# Editing a Minibinder Against an ABC Transporter Domain

The target was an ABC transporter domain-containing protein from Eubacteriales. Its binding site lay mostly on β-strands and neighboring loops, where hydrophobic side chains sat among charged and polar ones. The binder was a helical protein of 91 residues.

Target sequence: MKLALIRDLKMYYGDRLLLDIKKLEVFSGDRIGIVGENGVGKTTLIKLLIGEITPEVGNVFLTDSYSYISQEEGFFGNCENGKIKNIFNVPDSYEEYLSGGEKIKIRIAKTLNENKSMIIADEPTSNLDALSIEKLIRELKKYKGSLLVVSHDRNFLDEICNKIVEIENGKINLYKEIYGTKK

Starting binder sequence: SELLRDIEEILREFREILERGDSGEALREARRALRARVPSLSPEARAVMDELDRLIVSYEAPDADDEIREMAREFAQRALGRIEAIARAEQ

Structure prediction before any mutation:
Amino acid sequence: MKLALIRDLKMYYGDRLLLDIKKLEVFSGDRIGIVGENGVGKTTLIKLLIGEITPEVGNVFLTDSYSYISQEEGFFGNCENGKIKNIFNVPDSYEEYLSGGEKIKIRIAKTLNENKSMIIADEPTSNLDALSIEKLIRELKKYKGSLLVVSHDRNFLDEICNKIVEIENGKINLYKEIYGTKK
Amino acid sequence: SELLRDIEEILREFREILERGDSGEALREARRALRARVPSLSPEARAVMDELDRLIVSYEAPDADDEIREMAREFAQRALGRIEAIARAEQ
């Protein structure tokens, strides 16, 4: 089952062609890590997928059954599941009393509890300590849905993804297919 | 309710048009009928209707190949299901 498709997409910032993508597919079971240099268009690609911006040319299709982890988003609302808080040992506090790292942990925990077909994440390990990254990896390995993850943490991607795609000069390339675990 | 029954009937017809692979006037009439009812629904349903409109534009685009047309048709059917779920939840 295809969860996302980008076809013949062009996106400009000013007079600069930022993205020129012939095809990007996400099937059920795909766990894709997106890599590339800073400023190459990784966050722009996510924004195009989730509909925050519209491509100038091309088509974007994305399942409605997705969750999005953004570095810029605040609290996801009420924290209704103690199981989720226990994963990261986040204290029960209102958002204004939480550190940036605690806020990110809560957002990740809420996203995992939504049990959507796909998780889209933009730098989910930023501001996490090593222990919290380890816990996130364990939880994402249990998660049965598909992933599309932007990260510079190659070890993180190698643990949770089965494909690595690179953005370079506006184009996407399959960098590596990864068999994630022993059978 | 009478609104829910109207919406469910429109959605049934819309799904049948898409299932047959039809386009043109029948599809435009189904969209218009549904759009006339959407202002009575939540903002979430209106957002899904906007998404549906974009999908139908892709579905009917003269330069769409078979893959684009099939994706647009499939996702349009999912959007109709979401509108139905929202409408039923308001009962």

On the target, the strands contributed L3, A4, L5, R7, K23, E25, N59, F61 and L62, and the loops contributed M1, K2, T63 and D64. The binder met this surface mainly with helix 4, along with helix 3 and the loop between them.

Every structure, gain, loss and neutral result described here was estimated by computation, not measured. Each trial edited the working design, meaning the best design up to that point, and was compared with it.

## Trial 1: A72→D

Binder A72, in helix 4, rested against the ring of target F61. Replacing it with aspartate sent the design far lower in the ranking, and the edit was discarded.

The variant could not be placed reliably on the target. Aspartate is larger than alanine and costly to strip of water, so it probably suited neither the space nor the nonpolar surface beside the ring.

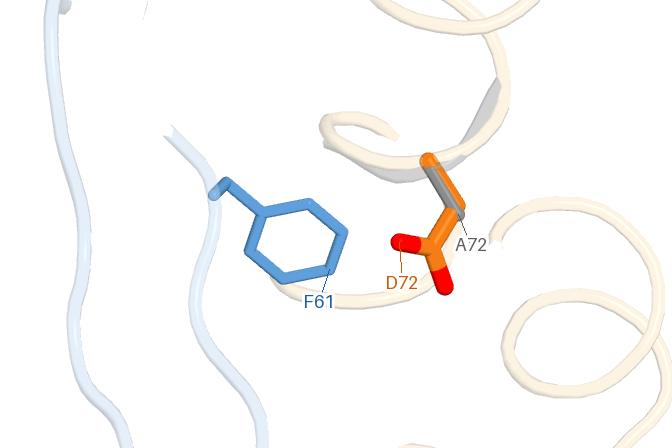
A72→D is shown near target F61 with the variant laid onto the earlier design's pose, the old side chain in gray, the new one in orange and target residues in blue. These views use one predicted model apiece and draw its polar contacts as dashes; a bond that most other predictions lack is treated as absent in the text.

## Trial 2: A79→L

Farther along helix 4, binder A79 had no consistent contact with the target. With leucine there, computed binding stayed about level, and the working design kept its alanine.

The leucine only grazed target D64, while binder R82 stopped packing against that residue. A nonpolar side chain probably had little to offer a charged loop residue.

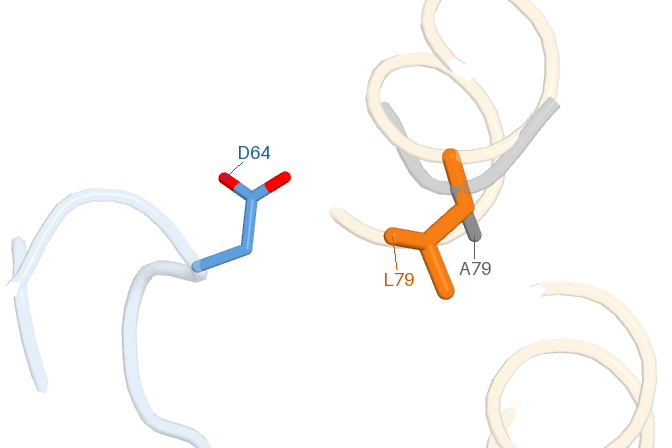
A79→L is shown with target D64.

## Trial 3: E51→D

Binder E51, in helix 3, brushed target L62. Shortening it to aspartate was expected to hurt binding, so the edit was dropped.

D51 made a faint contact with target D64 instead. Bringing like charges together may have been unfavorable, and aspartate also supports helices less well than glutamate, but such light contacts could not settle the cause.

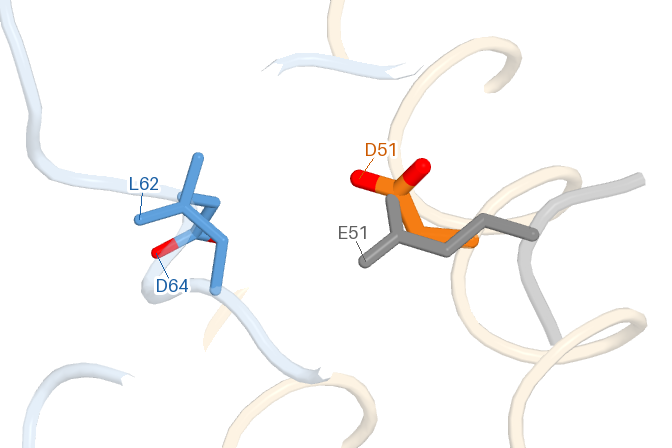
E51→D is shown with target L62 and D64.

## Trial 4: I68→Q

Near the start of helix 4, binder I68 packed against target R7, N59 and F61. When it became glutamine, computed binding fell steeply, and isoleucine was retained.

No dependable binding arrangement emerged. Although target R7 and N59 have polar tips, isoleucine probably served as a nonpolar filler between their stems and the aromatic ring, a role poorly suited to a flexible amide.

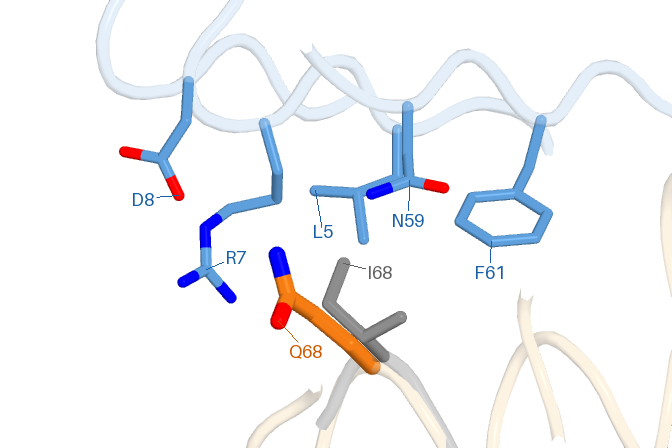
I68→Q is shown with the variant laid onto the earlier design's pose, near target L5, R7, D8, N59 and F61.

## Trial 5: M71→T

Binder M71, in helix 4, lay against target K2, L5 and F61. The threonine variant ranked higher and became the working design.

T71 preserved that packing and added a hydrogen bond to target K2. Binder F75 gained packing against target K2 and L3, and binder R78 reached target M1. In exchange, binder S58 lost its hydrogen bond to target N59, binder E67 its salt bridge to target K2, and binder F75 its packing on target T63. Threonine offers both a methyl group and a hydroxyl on a short side chain, which may have suited this mixed surface and let the helix settle toward the target's N-terminus.

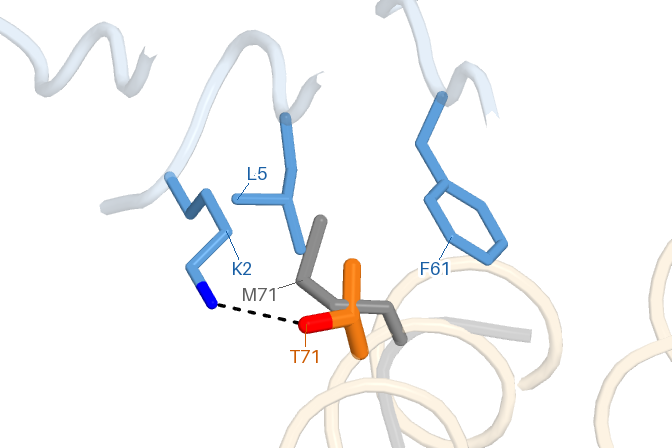
M71→T is shown with target K2, L5 and F61.

## Trial 6: E67→Q

Binder E67, in helix 4, packed on target L5 and formed salt bridges with target R7 and K23, but also sat near the like charge of target E25. Changing it to glutamine left the ranking essentially unchanged, and glutamate stayed.

Q67 still packed on target L5 and made hydrogen bonds to target R7 and E25. The loss of the salt bridges was plausibly offset by turning a repulsion into a favorable polar contact.

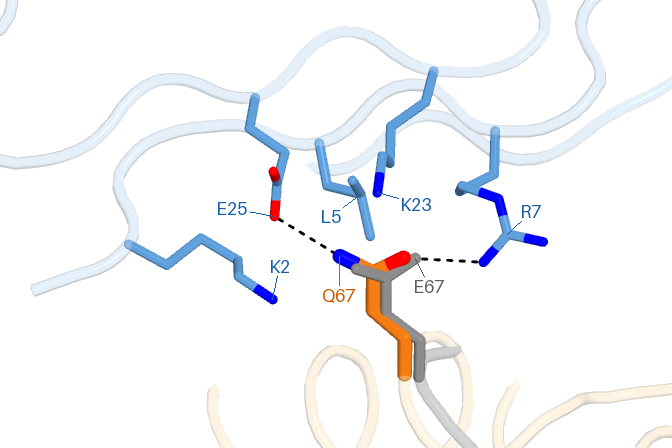
E67→Q is shown with target K2, L5, R7, K23 and E25.

## Trial 7: I68→P

Proline was next substituted for binder I68, the side chain lying against target R7, N59 and F61. This was expected to hurt binding severely and was not carried forward.

The modelling gave no trustworthy placement for the variant. Proline lacks a backbone amide hydrogen and may have disturbed helix 4. Like glutamine, it probably also failed to reproduce the branched nonpolar shape of isoleucine.

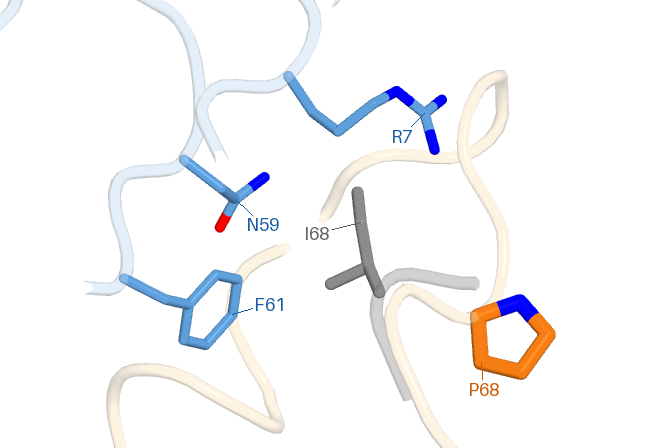
I68→P is shown with the variant laid onto the earlier design's pose, near target R7, N59 and F61.

## Trial 8: T71→L

Binder T71 hydrogen-bonded to target K2 and packed against target K2, L5 and F61. With leucine in its place, computed binding went down sharply, so threonine remained.

L71 still touched target L5 and F61 but lost target K2. Binder F75 came away from target K2 and L3, and binder S58 from target F61. The hydrogen bond from binder S58 to target N59 returned, as did the salt bridge from binder E67 to target K2, both features of the methionine version. Since methionine and leucine both ranked below threonine, the position appeared to favor a small side chain able to hydrogen-bond.

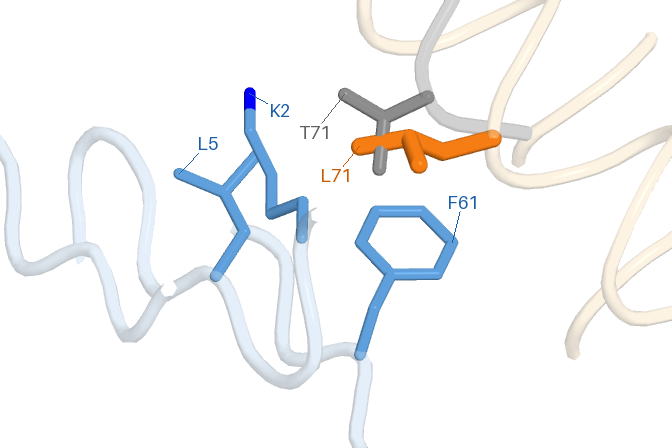
T71→L is shown with target K2, L5 and F61.

## Trial 9: A72→L

Binder A72, whose methyl group met target F61, was enlarged to leucine. The variant ranked far lower and was set aside.

Its position on the target was too uncertain to yield contacts. Leucine is normally a good partner for an aromatic ring, so this result, together with that for aspartate, suggested that space was the limit. The helix probably passed too close to target F61 to admit either larger residue.

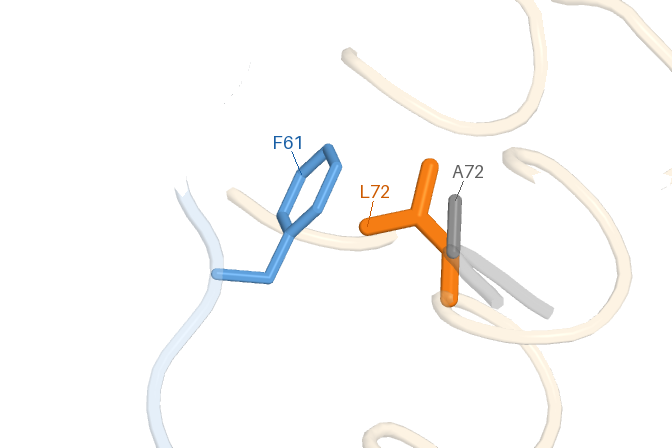
A72→L is shown with target F61.

## Trial 10: E51→R

In the working design, binder E51 made only glancing contact with target L62 and D64. Reversing its charge with arginine was expected to help binding, and the edit joined T71 in the working design.

R51 formed a salt bridge with target D64, while binder R82 gave up both its salt bridge and its packing there. Target D64 had therefore changed partners. The gain may have come from a better placed ion pair and the removal of a nearby negative charge, a reading consistent with the poorer result for aspartate.

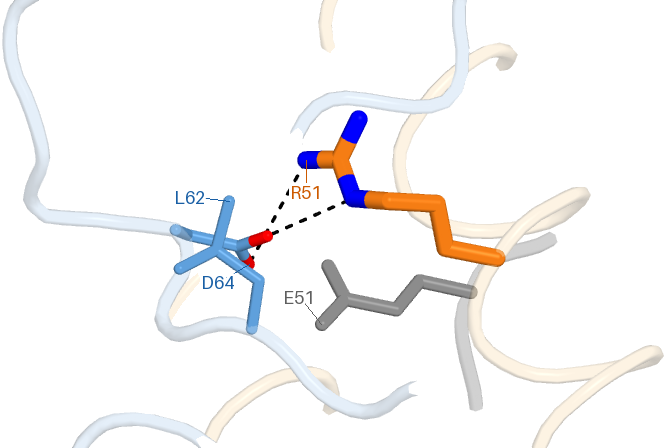
E51→R is shown with target L62 and D64.

## Trial 11: F75→R

In the current model, binder F75 in helix 4 spread across target K2, L3, F61, L62 and T63. Exchanging it for arginine caused a large drop in computed binding, and phenylalanine was kept.

No convincing complex was obtained. Arginine probably could not replace a broad hydrophobic ring on this patch, and its charge would have been unwelcome near target K2.

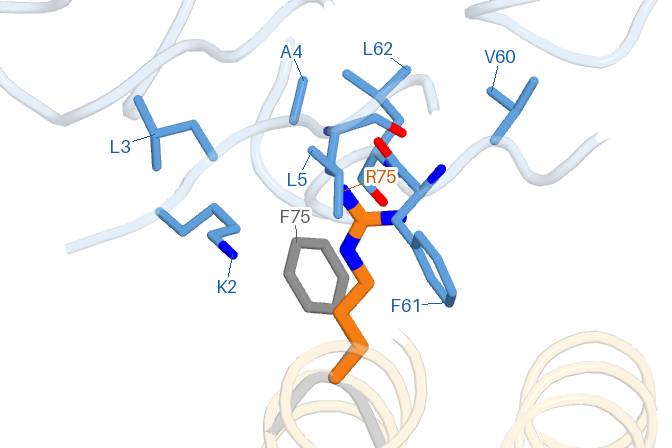
F75→R is shown with the variant laid onto the earlier design's pose, near target K2, L3, A4, L5, V60, F61 and L62.

## Trial 12: E13→R

Binder E13 lay in helix 1 and had no lasting contact with the target. An arginine there ranked about the same and was not adopted.

R13 likewise stayed clear of the target. The same charge reversal had helped at binder position 51, but here it apparently had no partner within reach.

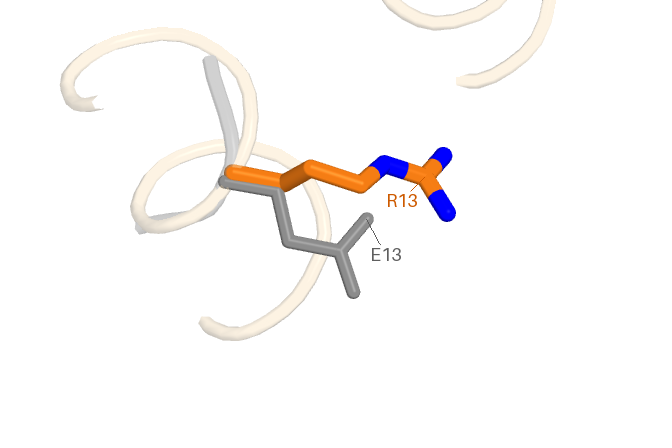
E13→R is shown with no target residue close enough to be drawn.

## Trial 13: R78→K

Binder R78, in helix 4, packed on target M1 and hydrogen-bonded to the backbone of target K2. Computed binding went down when lysine replaced it, so arginine stayed.

K78 retained the packing but lost the hydrogen bond. Because both residues are positive, the difference probably lay in the guanidinium group of arginine, which reaches farther and can donate hydrogen bonds in more directions.

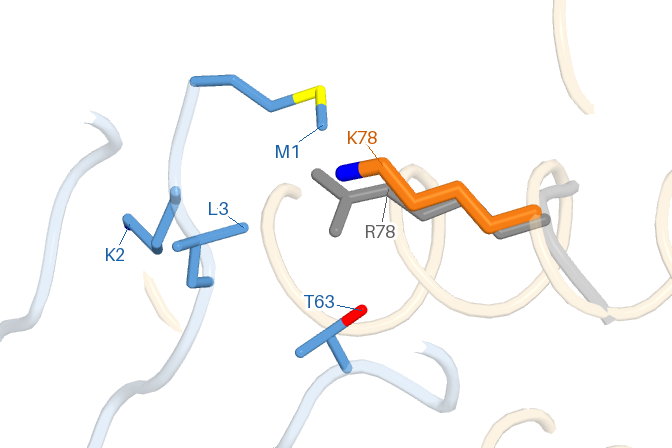
R78→K is shown with target M1, K2, L3 and T63.

## Trial 14: A47→E

Binder A47, in helix 3, did not touch the target consistently. Glutamate was expected neither to help nor to hurt appreciably, and the working design was left as it was.

E47 found no regular partner on the target either, so its added charge probably remained in solvent.

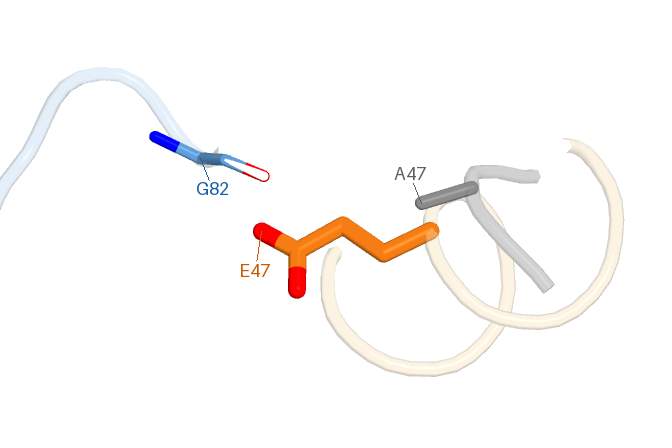
A47→E is shown with target G82.

## Trial 15: E67→A

Binder E67, which packed on target L5 and paired with target R7 and K23 close to target E25, was cut back to alanine. The design ranked lower, and the edit was rejected.

A67 merely grazed target R7. Alanine removed the repulsion from target E25, as glutamine had, but supplied neither the packing nor replacement hydrogen bonds. The position thus seemed to need length and a polar tip more than a charge.

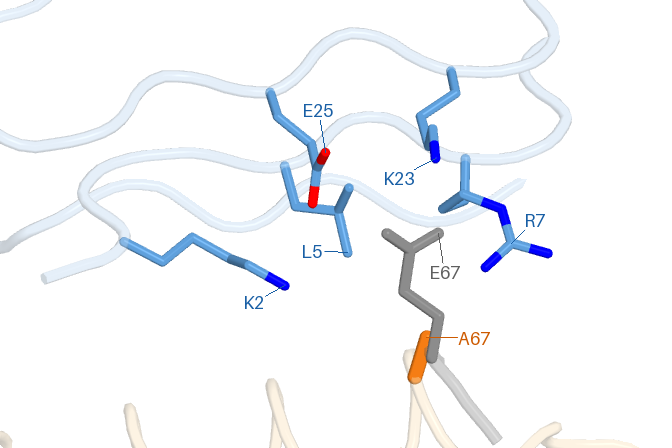
E67→A is shown with target K2, L5, R7, K23 and E25.

## Trial 16: F75→E

Glutamate replaced binder F75, the ring covering target K2, L3, F61, L62 and T63. Computed binding dropped heavily, and the working design kept its phenylalanine.

E75 packed only against target F61. Binder T71 lost its hydrogen bond to target K2, and binder R78 let go of target M1 and the K2 backbone, although binder R51 gained a hydrogen bond to the backbone of target L62. With either charge faring badly, the likeliest cause was loss of the large nonpolar ring, which may also have held neighboring contacts in place.

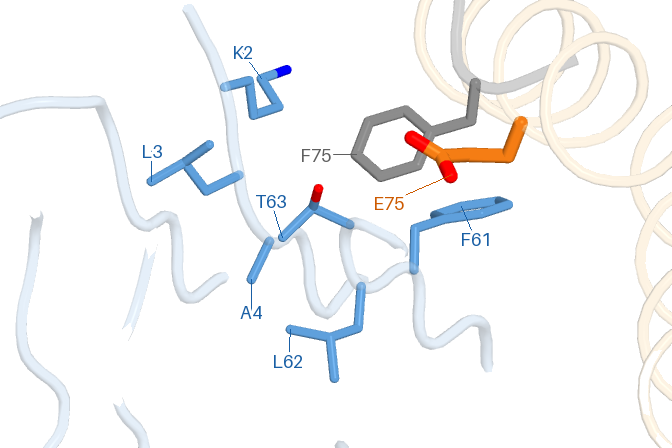
F75→E is shown with target K2, L3, A4, F61, L62 and T63.

## Trial 17: S58→T

Binder S58, in helix 3, packed against target F61. The threonine variant ranked about level with the working design, so serine was retained.

T58 made the same contact. There was apparently room for the extra methyl group, but little to gain from it.

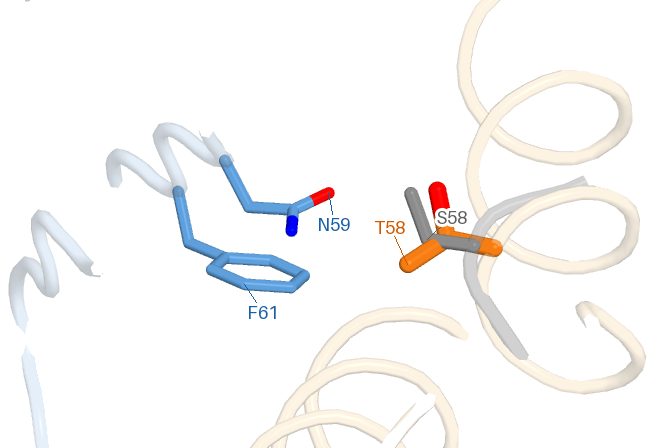
S58→T is shown with target N59 and F61.

## The final design

The best design carried E51→R + M71→T. It ranked far higher than the starting binder, and its interface was predicted with confidence.

Final binder sequence: SELLRDIEEILREFREILERGDSGEALREARRALRARVPSLSPEARAVMDRLDRLIVSYEAPDADDEIRETAREFAQRALGRIEAIARAEQ

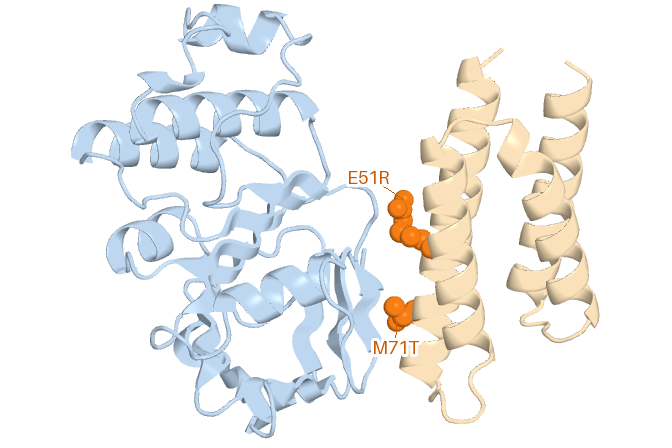
The whole final complex is shown with the target in pale blue, the binder in pale orange and the side chains that differ from the start as orange spheres.

## What this target wants from a binder

The predictions favored a close-fitting, largely nonpolar surface around target F61. On the binder, this meant a branched hydrophobic residue at I68, a very small one at A72 and a broad aromatic ring at F75. Binder L55 also packed there but was not varied, and position 58 accepted serine or threonine.

Around that center, the predictions favored polar side chains of the right reach. On the binder, these were a short hydrogen-bonding T71 for target K2, R78 for target M1 and the K2 backbone, R51 for target D64, and glutamate or glutamine at position 67 for the region around target R7. Binder D65 also paired with target R7, though its contribution was untested.

The changes predicted to be most damaging were glutamine or proline at binder position 68, leucine at 71, a larger residue at 72 and either charge at 75. The models also argued against aspartate at 51, alanine at 67 and lysine at 78, while edits with little or no target contact, at 13, 47 and 79, offered no clear gain.